Interviewer: The target is D-alanine--poly(phosphoribitol) ligase subunit 2 from Gammaproteobacteria, possibly just one domain of it.

Its sequence is: MENKIIEIISRVSKKKSEDILNNMSEKELWDSFAHLELILSLEEEFDLMLDPEEIAEMRTPLKVIEVIKDKI

The starting antibody Fv is: VH: EVQLVESGGGLVQPGGSLRLSCAASGFTLSTYVMHWVRQAPGKGLEWVGWILSSKGMGDYADSVKGRFTISADTSKNTAYLQMNSLRAEDTAVYYCARFEDAIAYWGQGTLVTVSS VL: DIQMTQSPSSLSASVGDRVTITCRASQDISDHLAWYQQKPGKAPKLLIYSADILQSGVPSRFSGSGSGTDFTLTISSLQPEDFATYYCQQSDSVPVTFGQGTKVEIK

Predicted structure:
């Protein structure tokens, strides 16, 4: 589950998975609109519906994993 | 085939209103971030705002906030730019565009002229 | 708001020349920069995103570089179809902002 999330972040951010794993608290890995693209990809992968407040929190790889884990 | 077709441009007096349409084909508009960008004659590009209608999210440039509204009609696969309280400085070609990694797919634009 | 300043505002070049256009952001935007080409009467066309990633279908003579505040678009060997205006654009923060444009003209 975390590995799949990191893979999706890697694809959207155009950054290698190792760079993401080394920057799990970094807020600048992807731009504002790539962020929305990430949200849509995660919703499709995990069959989820995320609300605007959850989306706003998901700015770091760590927070993305935390929010998705709480929704599963 | 992704296509975007803007329409509804024309001549309008200052203080007037106009609604632009952006008809999308080849994709489901409500699931992509859509942008409006304008270009005054002989000038550069100016971002107007964005919408992601499936999530009820969007925002506007300060120059149009409170006067312009971006919306979408899922059943028609169409985005709209409602322009109220128009000013001469709103004269421009208006583009709608779809985000995919960047603002990648653009319509051909529709001209709005605000003149007395 | 993040201001994007392009240099030069215009340039004249011959077919086959190497052309370099620069873009400076008023604050650090990481690699969140795109380059567009626009010909008269046409919509902008995306060339490069994320500072250095070439959009599908764009000729390899176009390349981008930079991070932070200073970015460069390079055309390695100018072709007749490359005479156009070029814009940089940041998407690091809202509002999205464009540079003022660089017109590339035939010499």
């Amino acid at each position: 589950m975390e590995n799949k999330i990191i893979e999706i972040i890697s694809r959207v951010s155009k950054k290698k998975s190792e760079d993401i794993l080394n920057n799990m608290s970094e807020k600048e890995l992807w731009d504002s609109f790539a962020h929305l693209e990430l949200i849509l990809s995660l919703e499709e992968e995990f069959d989820l519906m995320l609300d605007p407040e959850e989306i706003a929190e998901m700015r770091t790889p760590l927070k993305v994993i935390e929010v998705i884990k709480d929704k599963i | 085939e992704v296509q975007l077709v803007e329409s509804g441009g024309g001549l309008v007096q200052p203080g007037g209103s106009l609604r632009l349409s952006c008809a999308a084909s080849g994709f489901t508009l409500s699931t992509y971030v859509m942008h409006w960008v304008r270009q005054a004659p002989g000038k550069g590009l100016e971002w107007v705002g964005w919408i992601l209608s499936s999530k009820g999210m969007g925002d506007y440039a300060d120059s149009v906030k409170g006067r312009f509204t971006i919306s979408a009609d899922t059943s028609k696969n169409t985005a709209y730019l409602q322009m109220n309280s128009l000013r001469a400085e709103d004269t421009a070609v208006y583009y709608c565009a779809r985000f995919e990694d960047a603002i990648a797919y653009w319509g051909q634009g529709t001209l709005v002229t605000v003149s007395s | 708001d993040i201001q994007m300043t392009q240099s030069p505002s215009s340039l004249s070049a011959s077919v086959g020349d190497r052309v370099t256009i620069t873009c400076r952001a008023s604050q650090d935007i990481s690699d969140h920069l795109a380059w567009y080409q626009q010909k008269p009467g046409k919509a902008p066309k995306l060339l490069i995103y994320s500072a250095d990633i070439l959009q599908s279908g764009v000729p390899s003579r176009f390349s981008g570089s930079g991070s932070g505040t200073d970015f460069t678009l390079t055309i390695s060997s100018l072709q007749p179809e490359d005479f156009a205006t070029y814009y940089c654009q940041q998407s690091d923060s809202v509002p999205v902002t464009f540079g003022q444009g660089t017109k590339v003209e035939i010499k």

Where is the site?

Designer: It spans the target's helical residues around Phe33 and Leu36 and nearby loops carrying Lys14 and Glu28. H: and L: mark the antibody's heavy and light chains, each numbered sequentially; unprefixed residues are the target's. Nothing here is measured: every structure and outcome is a computed prediction.

Interviewer: Would L:Ser91 to Gly with L:Asp92 to Arg leave binding unaffected?

Designer: No, predicted binding drops sharply. In CDR-L3, L:Ser91 hydrogen-bonds to Asp31 and rests against Phe33. Glycine gives up that side chain, which may outweigh removing L:Asp92's repulsion with Glu28. No reliable pose emerges to confirm this.

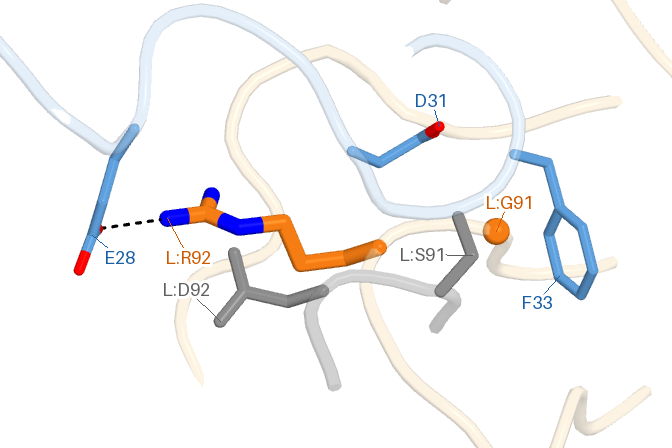
L:Ser91 to Gly and L:Asp92 to Arg near Glu28, Asp31 and Phe33, with old side chains gray, new ones orange and target residues blue. Each close-up shows one of several predicted models, with close polar atoms joined by dashes; the text goes by what most predictions agree on, which may be fewer bonds.

Interviewer: Do L:Asp31 to Glu and L:Ser93 to Tyr make a better or worse binder?

Designer: A worse one, by prediction, with an uncertain pose. Lengthening L:Asp31 could misalign its salt bridge to Lys15, or tyrosine could crowd the spot where L:Ser93 grazes Ser32.

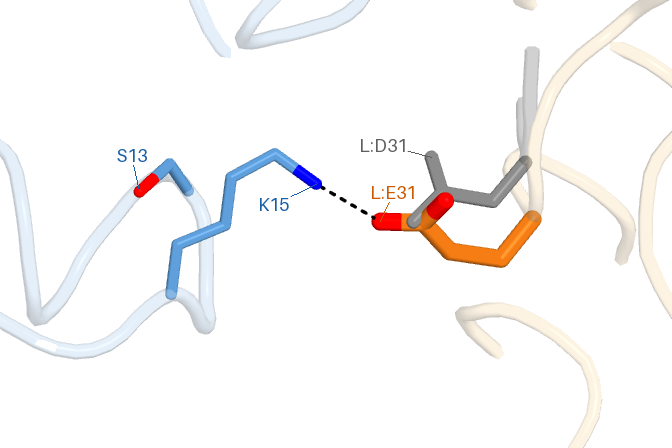
L:Asp31 to Glu beside Ser13 and Lys15.

Interviewer: With H:Lys55 to Gly and L:Val96 to Phe, does the candidate keep, gain or lose binding?

Designer: It is expected to lose a great deal. Glycine cannot reproduce H:Lys55's salt bridge to Glu43 or hydrogen bond to Leu50's backbone. L:Val96 already touches Phe33, so a ring may not fit, though the model cannot place this candidate.

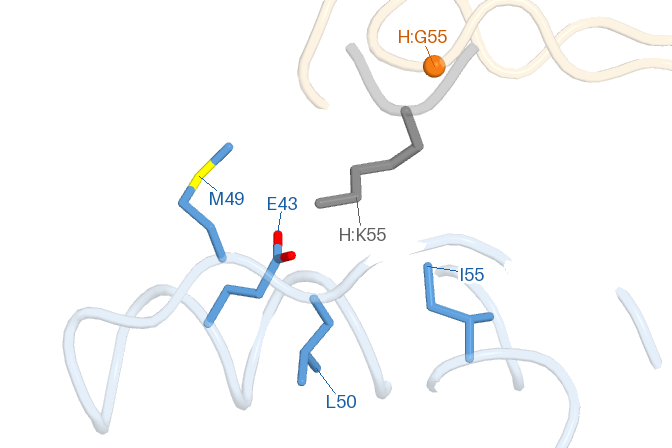
H:Lys55 to Gly, overlaid on the earlier pose near Glu43 and Leu50.

Interviewer: Classify binding after H:Thr31 to Phe and L:Asp92 to Gly.

Designer: About unchanged in the model. H:31 only brushes Leu40, before and after. Glycine removes the charge clash with Glu28 but loses the backbone hydrogen bond to Ser32, and L:Ser91 leaves Phe33. These effects may cancel, and the starting sequence remains the working design.

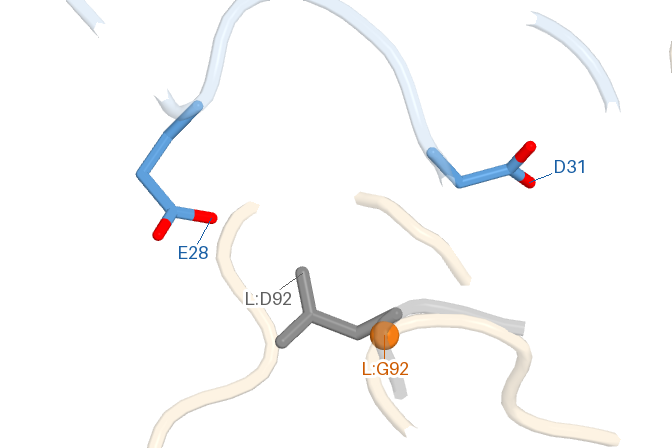
L:Asp92 to Gly near Glu28 and Asp31.

Interviewer: Are L:Ser91 to Thr and L:Ser93 to Thr bad news?

Designer: Yes, predicted binding suffers. Both keep their hydroxyls, but branching could disturb L:Ser91's bond to Asp31 or the loop beside Ser32. Without a dependable pose, that is conjecture.

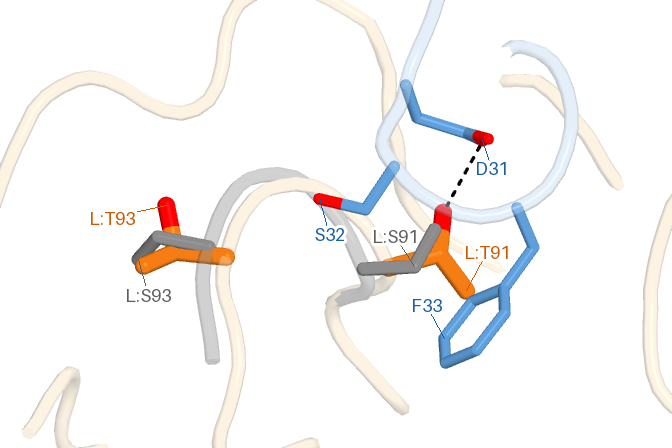
L:Ser91 to Thr and L:Ser93 to Thr beside Asp31, Ser32 and Phe33.

Interviewer: Do H:Leu52 to Pro and L:Tyr49 to Arg hurt binding?

Designer: Badly, the model predicts, and the pose becomes unclear. H:Leu52 covers Leu36 and Leu40, while the framework's L:Tyr49 lies against Lys14. Proline may distort CDR-H2, and arginine may repel that lysine.

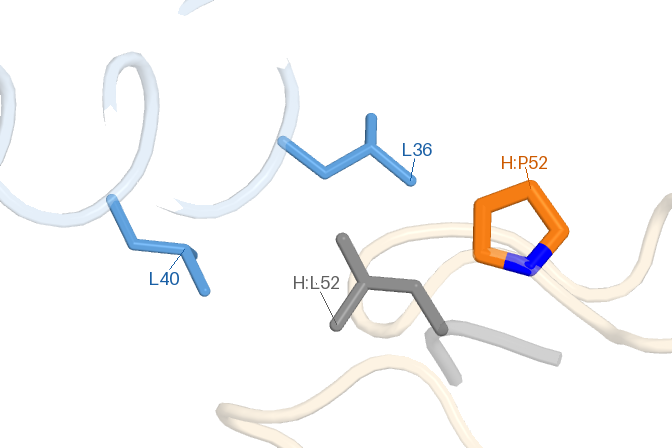
H:Leu52 to Pro, overlaid on the earlier pose near Leu36 and Leu40.

Interviewer: Would binding be unaffected by H:Phe99 to Leu and H:Asp101 to Ile?

Designer: No, it is predicted to fall. In CDR-H3, leucine replaces a ring touching Phe33 and Ala34. Isoleucine removes an acid near Glu37 but cannot keep its salt bridge to Lys14. The new arrangement is unresolved.

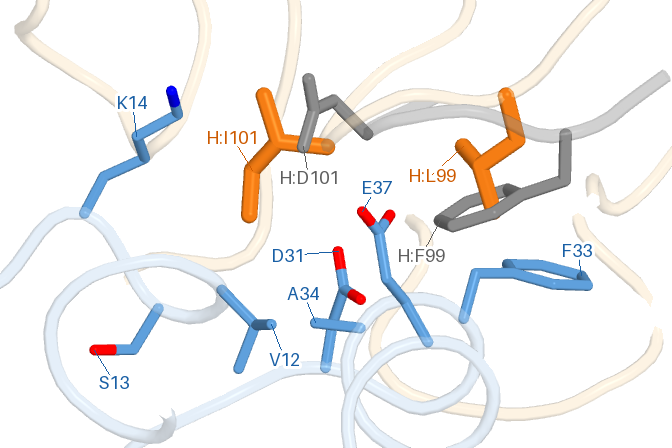
H:Phe99 to Leu and H:Asp101 to Ile near Lys14, Phe33, Ala34 and Glu37.

Interviewer: Better or worse with H:Trp50 to Gln and H:Lys55 to Met?

Designer: Much worse in the prediction, with no trustworthy pose. Glutamine probably covers Phe33 and Leu36 less well than tryptophan, and methionine has lysine's reach without its charge for Glu43.

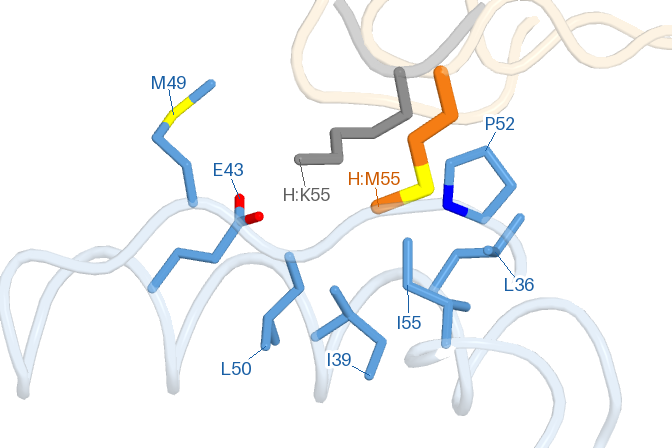
H:Lys55 to Met, overlaid on the earlier pose near Glu43 and Leu50.

Interviewer: Do L:Ser91 to Pro and L:Asp92 to Leu keep, gain or lose binding?

Designer: They are expected to gain binding, and this becomes the working design. The old hydrogen bonds to Asp31 and Ser32 give way to light contacts: both residues graze Phe33, and leucine also Lys14. The pose shifts, bringing H:Trp50 to Ser32 and H:Met57 to His35, while H:Val33 and H:Leu52 leave Leu36. The contacts hardly explain the gain; a stiffer loop and one fewer acid near Glu28 might.

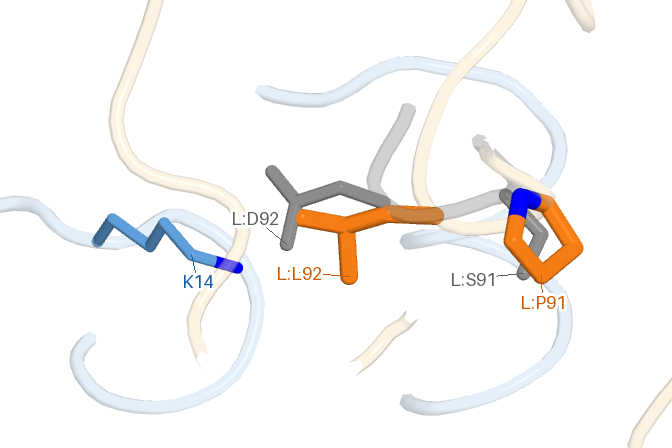
L:Ser91 to Pro and L:Asp92 to Leu near Lys14, with the old binder overlaid on the new pose.

Interviewer: How would you classify binding after L:Leu92 to Phe and L:Val94 to Arg?

Designer: Greatly decreased, by prediction, and the pose is indeterminate. L:Val94 sits against Asp31 and Phe33, its backbone bonded to Asp31. Two larger side chains may overcrowd this loop.

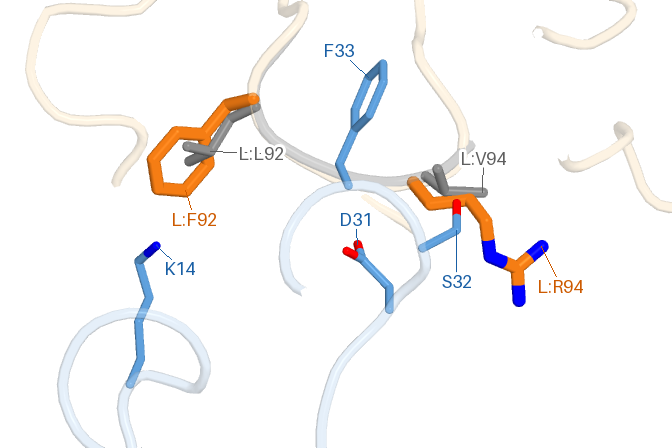
L:Leu92 to Phe and L:Val94 to Arg, overlaid on the earlier pose near Lys14, Asp31 and Phe33.

Interviewer: Are H:Phe99 to Arg and H:Asp101 to Asn bad news?

Designer: No, predicted binding rises substantially, and both carry forward. Neither old residue has steady contacts in the previous pose. Arginine now lies against Phe33 and Ala34 and forms a salt bridge with Glu37, while asparagine brushes Lys14 and Asp31. The pose shifts again, returning H:Val33 and H:Leu52 to Leu36. A more positive CDR-H3 plausibly suits this acidic neighborhood.

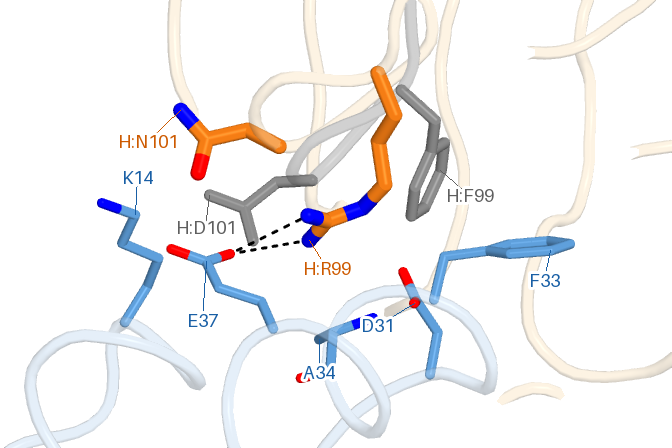
H:Phe99 to Arg and H:Asp101 to Asn near Lys14, Phe33 and Glu37, with the old binder overlaid on the new pose.

Interviewer: Do H:Arg99 to His and L:Leu92 to His hurt?

Designer: Yes, severely in the model. H:His99 keeps Phe33 but loses Ala34 and the Glu37 salt bridge, probably being too short and mostly uncharged. L:His92 still touches Glu28 but loses the backbone-to-backbone bond with Ser32. H:Asn101 gains a hydrogen bond to Lys14, apparently too little compensation.

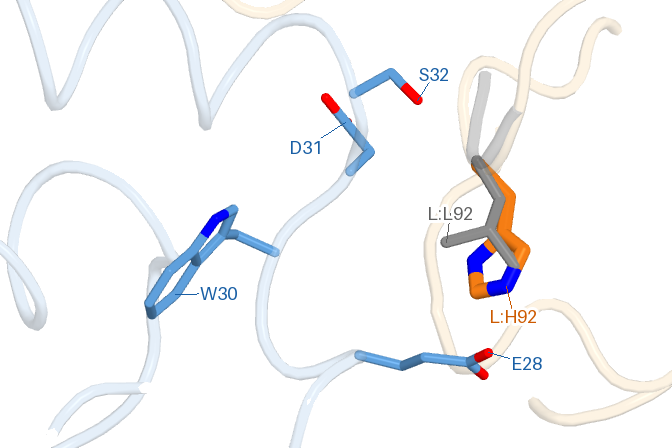
L:Leu92 to His beside Glu28 and Ser32.

Interviewer: Would L:His32 to Val and L:Pro91 to Arg leave binding alone?

Designer: No, predicted binding plunges, and no pose is convincing. Valine cannot copy L:His32's hydrogen bond to Glu28's backbone. L:Pro91 now nestles against Asp31 and Phe33, its backbone bonded to Ser32's, where arginine may lack room.

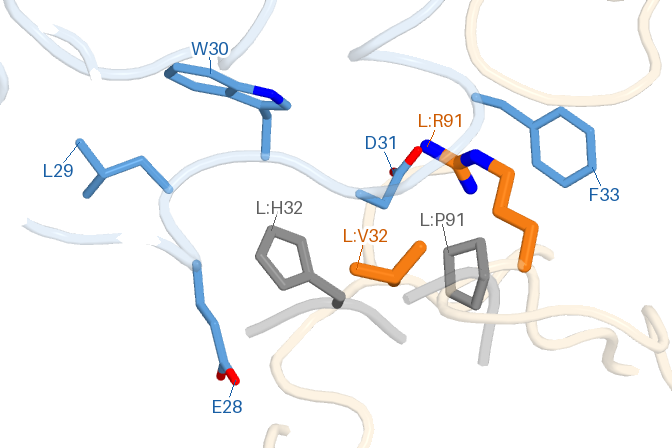
L:His32 to Val and L:Pro91 to Arg near Glu28, Trp30, Asp31 and Phe33.

Interviewer: Do H:Trp50 to Tyr and L:Ser30 to Gln give a better or worse binder?

Designer: A better predicted binder, so both join the working design. Tyrosine preserves aromatic packing on Phe33 and Leu36. Where serine only skims Glu28, the longer glutamine rests on it and hydrogen-bonds to Glu26. H:Asn101 also bonds to Lys14. Neither mutation can be credited alone.

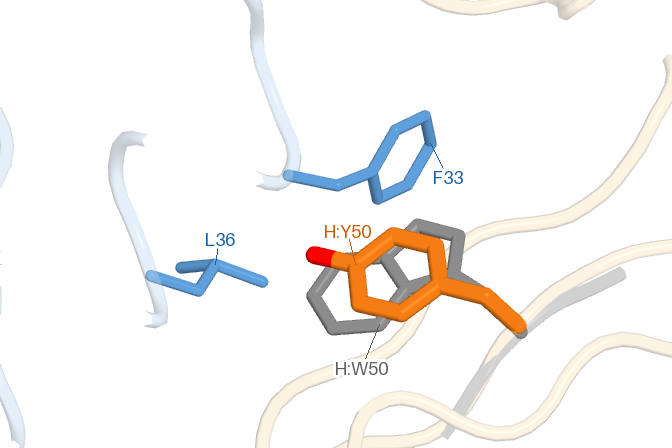
H:Trp50 to Tyr beside Phe33 and Leu36.

Interviewer: With H:Tyr50 to Arg and L:Leu92 to Tyr, is binding kept, gained or lost?

Designer: A large loss is expected, with the pose in doubt. Arginine brings charge to hydrophobic Phe33 and Leu36, and tyrosine's bulk could upset L:Leu92's backbone bonds to Ser32.

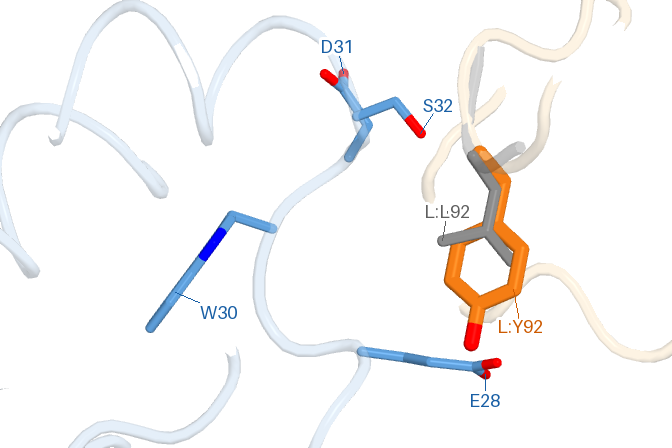
L:Leu92 to Tyr, overlaid on the earlier pose near Glu28 and Ser32.

Interviewer: Classify H:Tyr50 to Arg paired with L:Pro91 to Ile.

Designer: Modelled binding is strongly decreased, again without a credible pose. The shared arginine is suspect, but isoleucine also removes proline's backbone constraint beside Ser32, so either could be responsible.

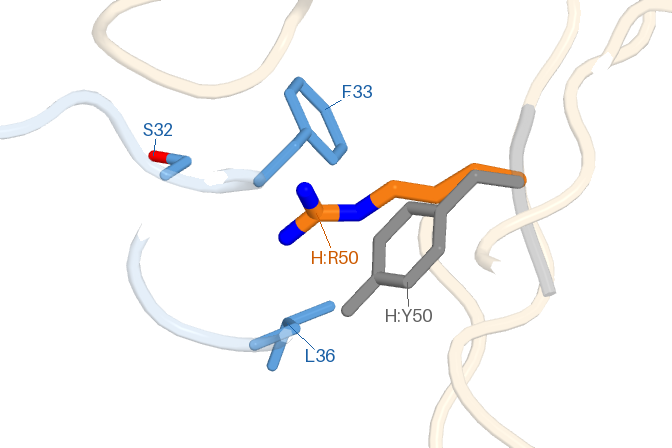
H:Tyr50 to Arg, overlaid on the earlier pose near Phe33 and Leu36.

Interviewer: Are H:Met57 to Leu and L:Leu92 to Glu bad news?

Designer: Yes, predicted binding suffers greatly. The shorter H:Leu57 loses Ile55 and only grazes Leu36. L:Glu92 keeps the Ser32 bonds but puts a negative charge near Glu28. L:Gln30 trades Glu26 for Glu28's backbone, L:His32 loses its bond there, and L:Tyr49 leaves Lys14.

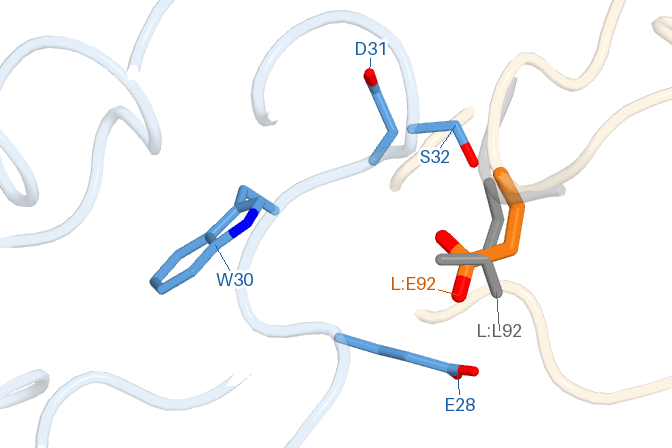
L:Leu92 to Glu beside Glu28 and Ser32.

Interviewer: Which design is best overall?

Designer: The one carrying H:Tyr50, H:Arg99, H:Asn101, L:Gln30, L:Pro91 and L:Leu92. Its predicted binding is far better than the start's, with a confidently modelled interface.

Its sequence is: VH: EVQLVESGGGLVQPGGSLRLSCAASGFTLSTYVMHWVRQAPGKGLEWVGYILSSKGMGDYADSVKGRFTISADTSKNTAYLQMNSLRAEDTAVYYCARRENAIAYWGQGTLVTVSS VL: DIQMTQSPSSLSASVGDRVTITCRASQDIQDHLAWYQQKPGKAPKLLIYSADILQSGVPSRFSGSGSGTDFTLTISSLQPEDFATYYCQQPLSVPVTFGQGTKVEIK

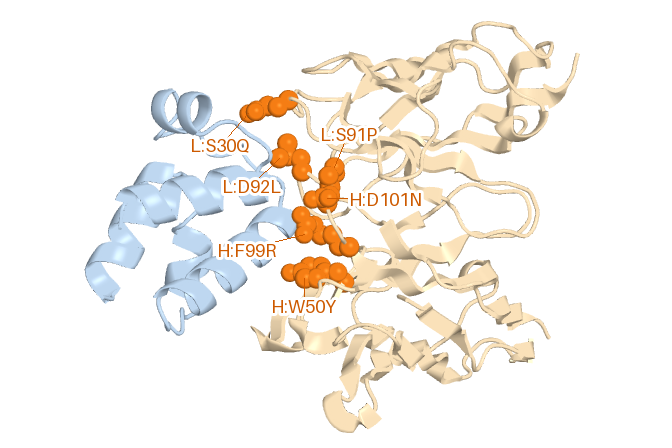
The final complex, with the target pale blue, the binder pale orange and changed side chains as orange spheres.

Interviewer: What does this target want from a binder?

Designer: With the caveat that every mutation comes paired, the predictions favor hydrophobic cover for Phe33, Leu36 and Leu40: an aromatic at H:50, supported by H:Val33, H:Leu52, H:Met57 and L:Val96. Around it they favor complementary charges, with H:Arg99 for Glu37, H:Lys55 for Glu43 and L:Asp31 for Lys15. Hydrogen bonds from H:Asn101, L:Gln30 and L:His32 reach the target's loops, while L:Pro91 and L:Leu92 present their backbones to Ser32. They argue against acids facing Glu28, aromatic or long charged replacements in CDR-L3, polar substitutes for the ring at H:50, and giving up the salt bridges to Glu37 and Glu43.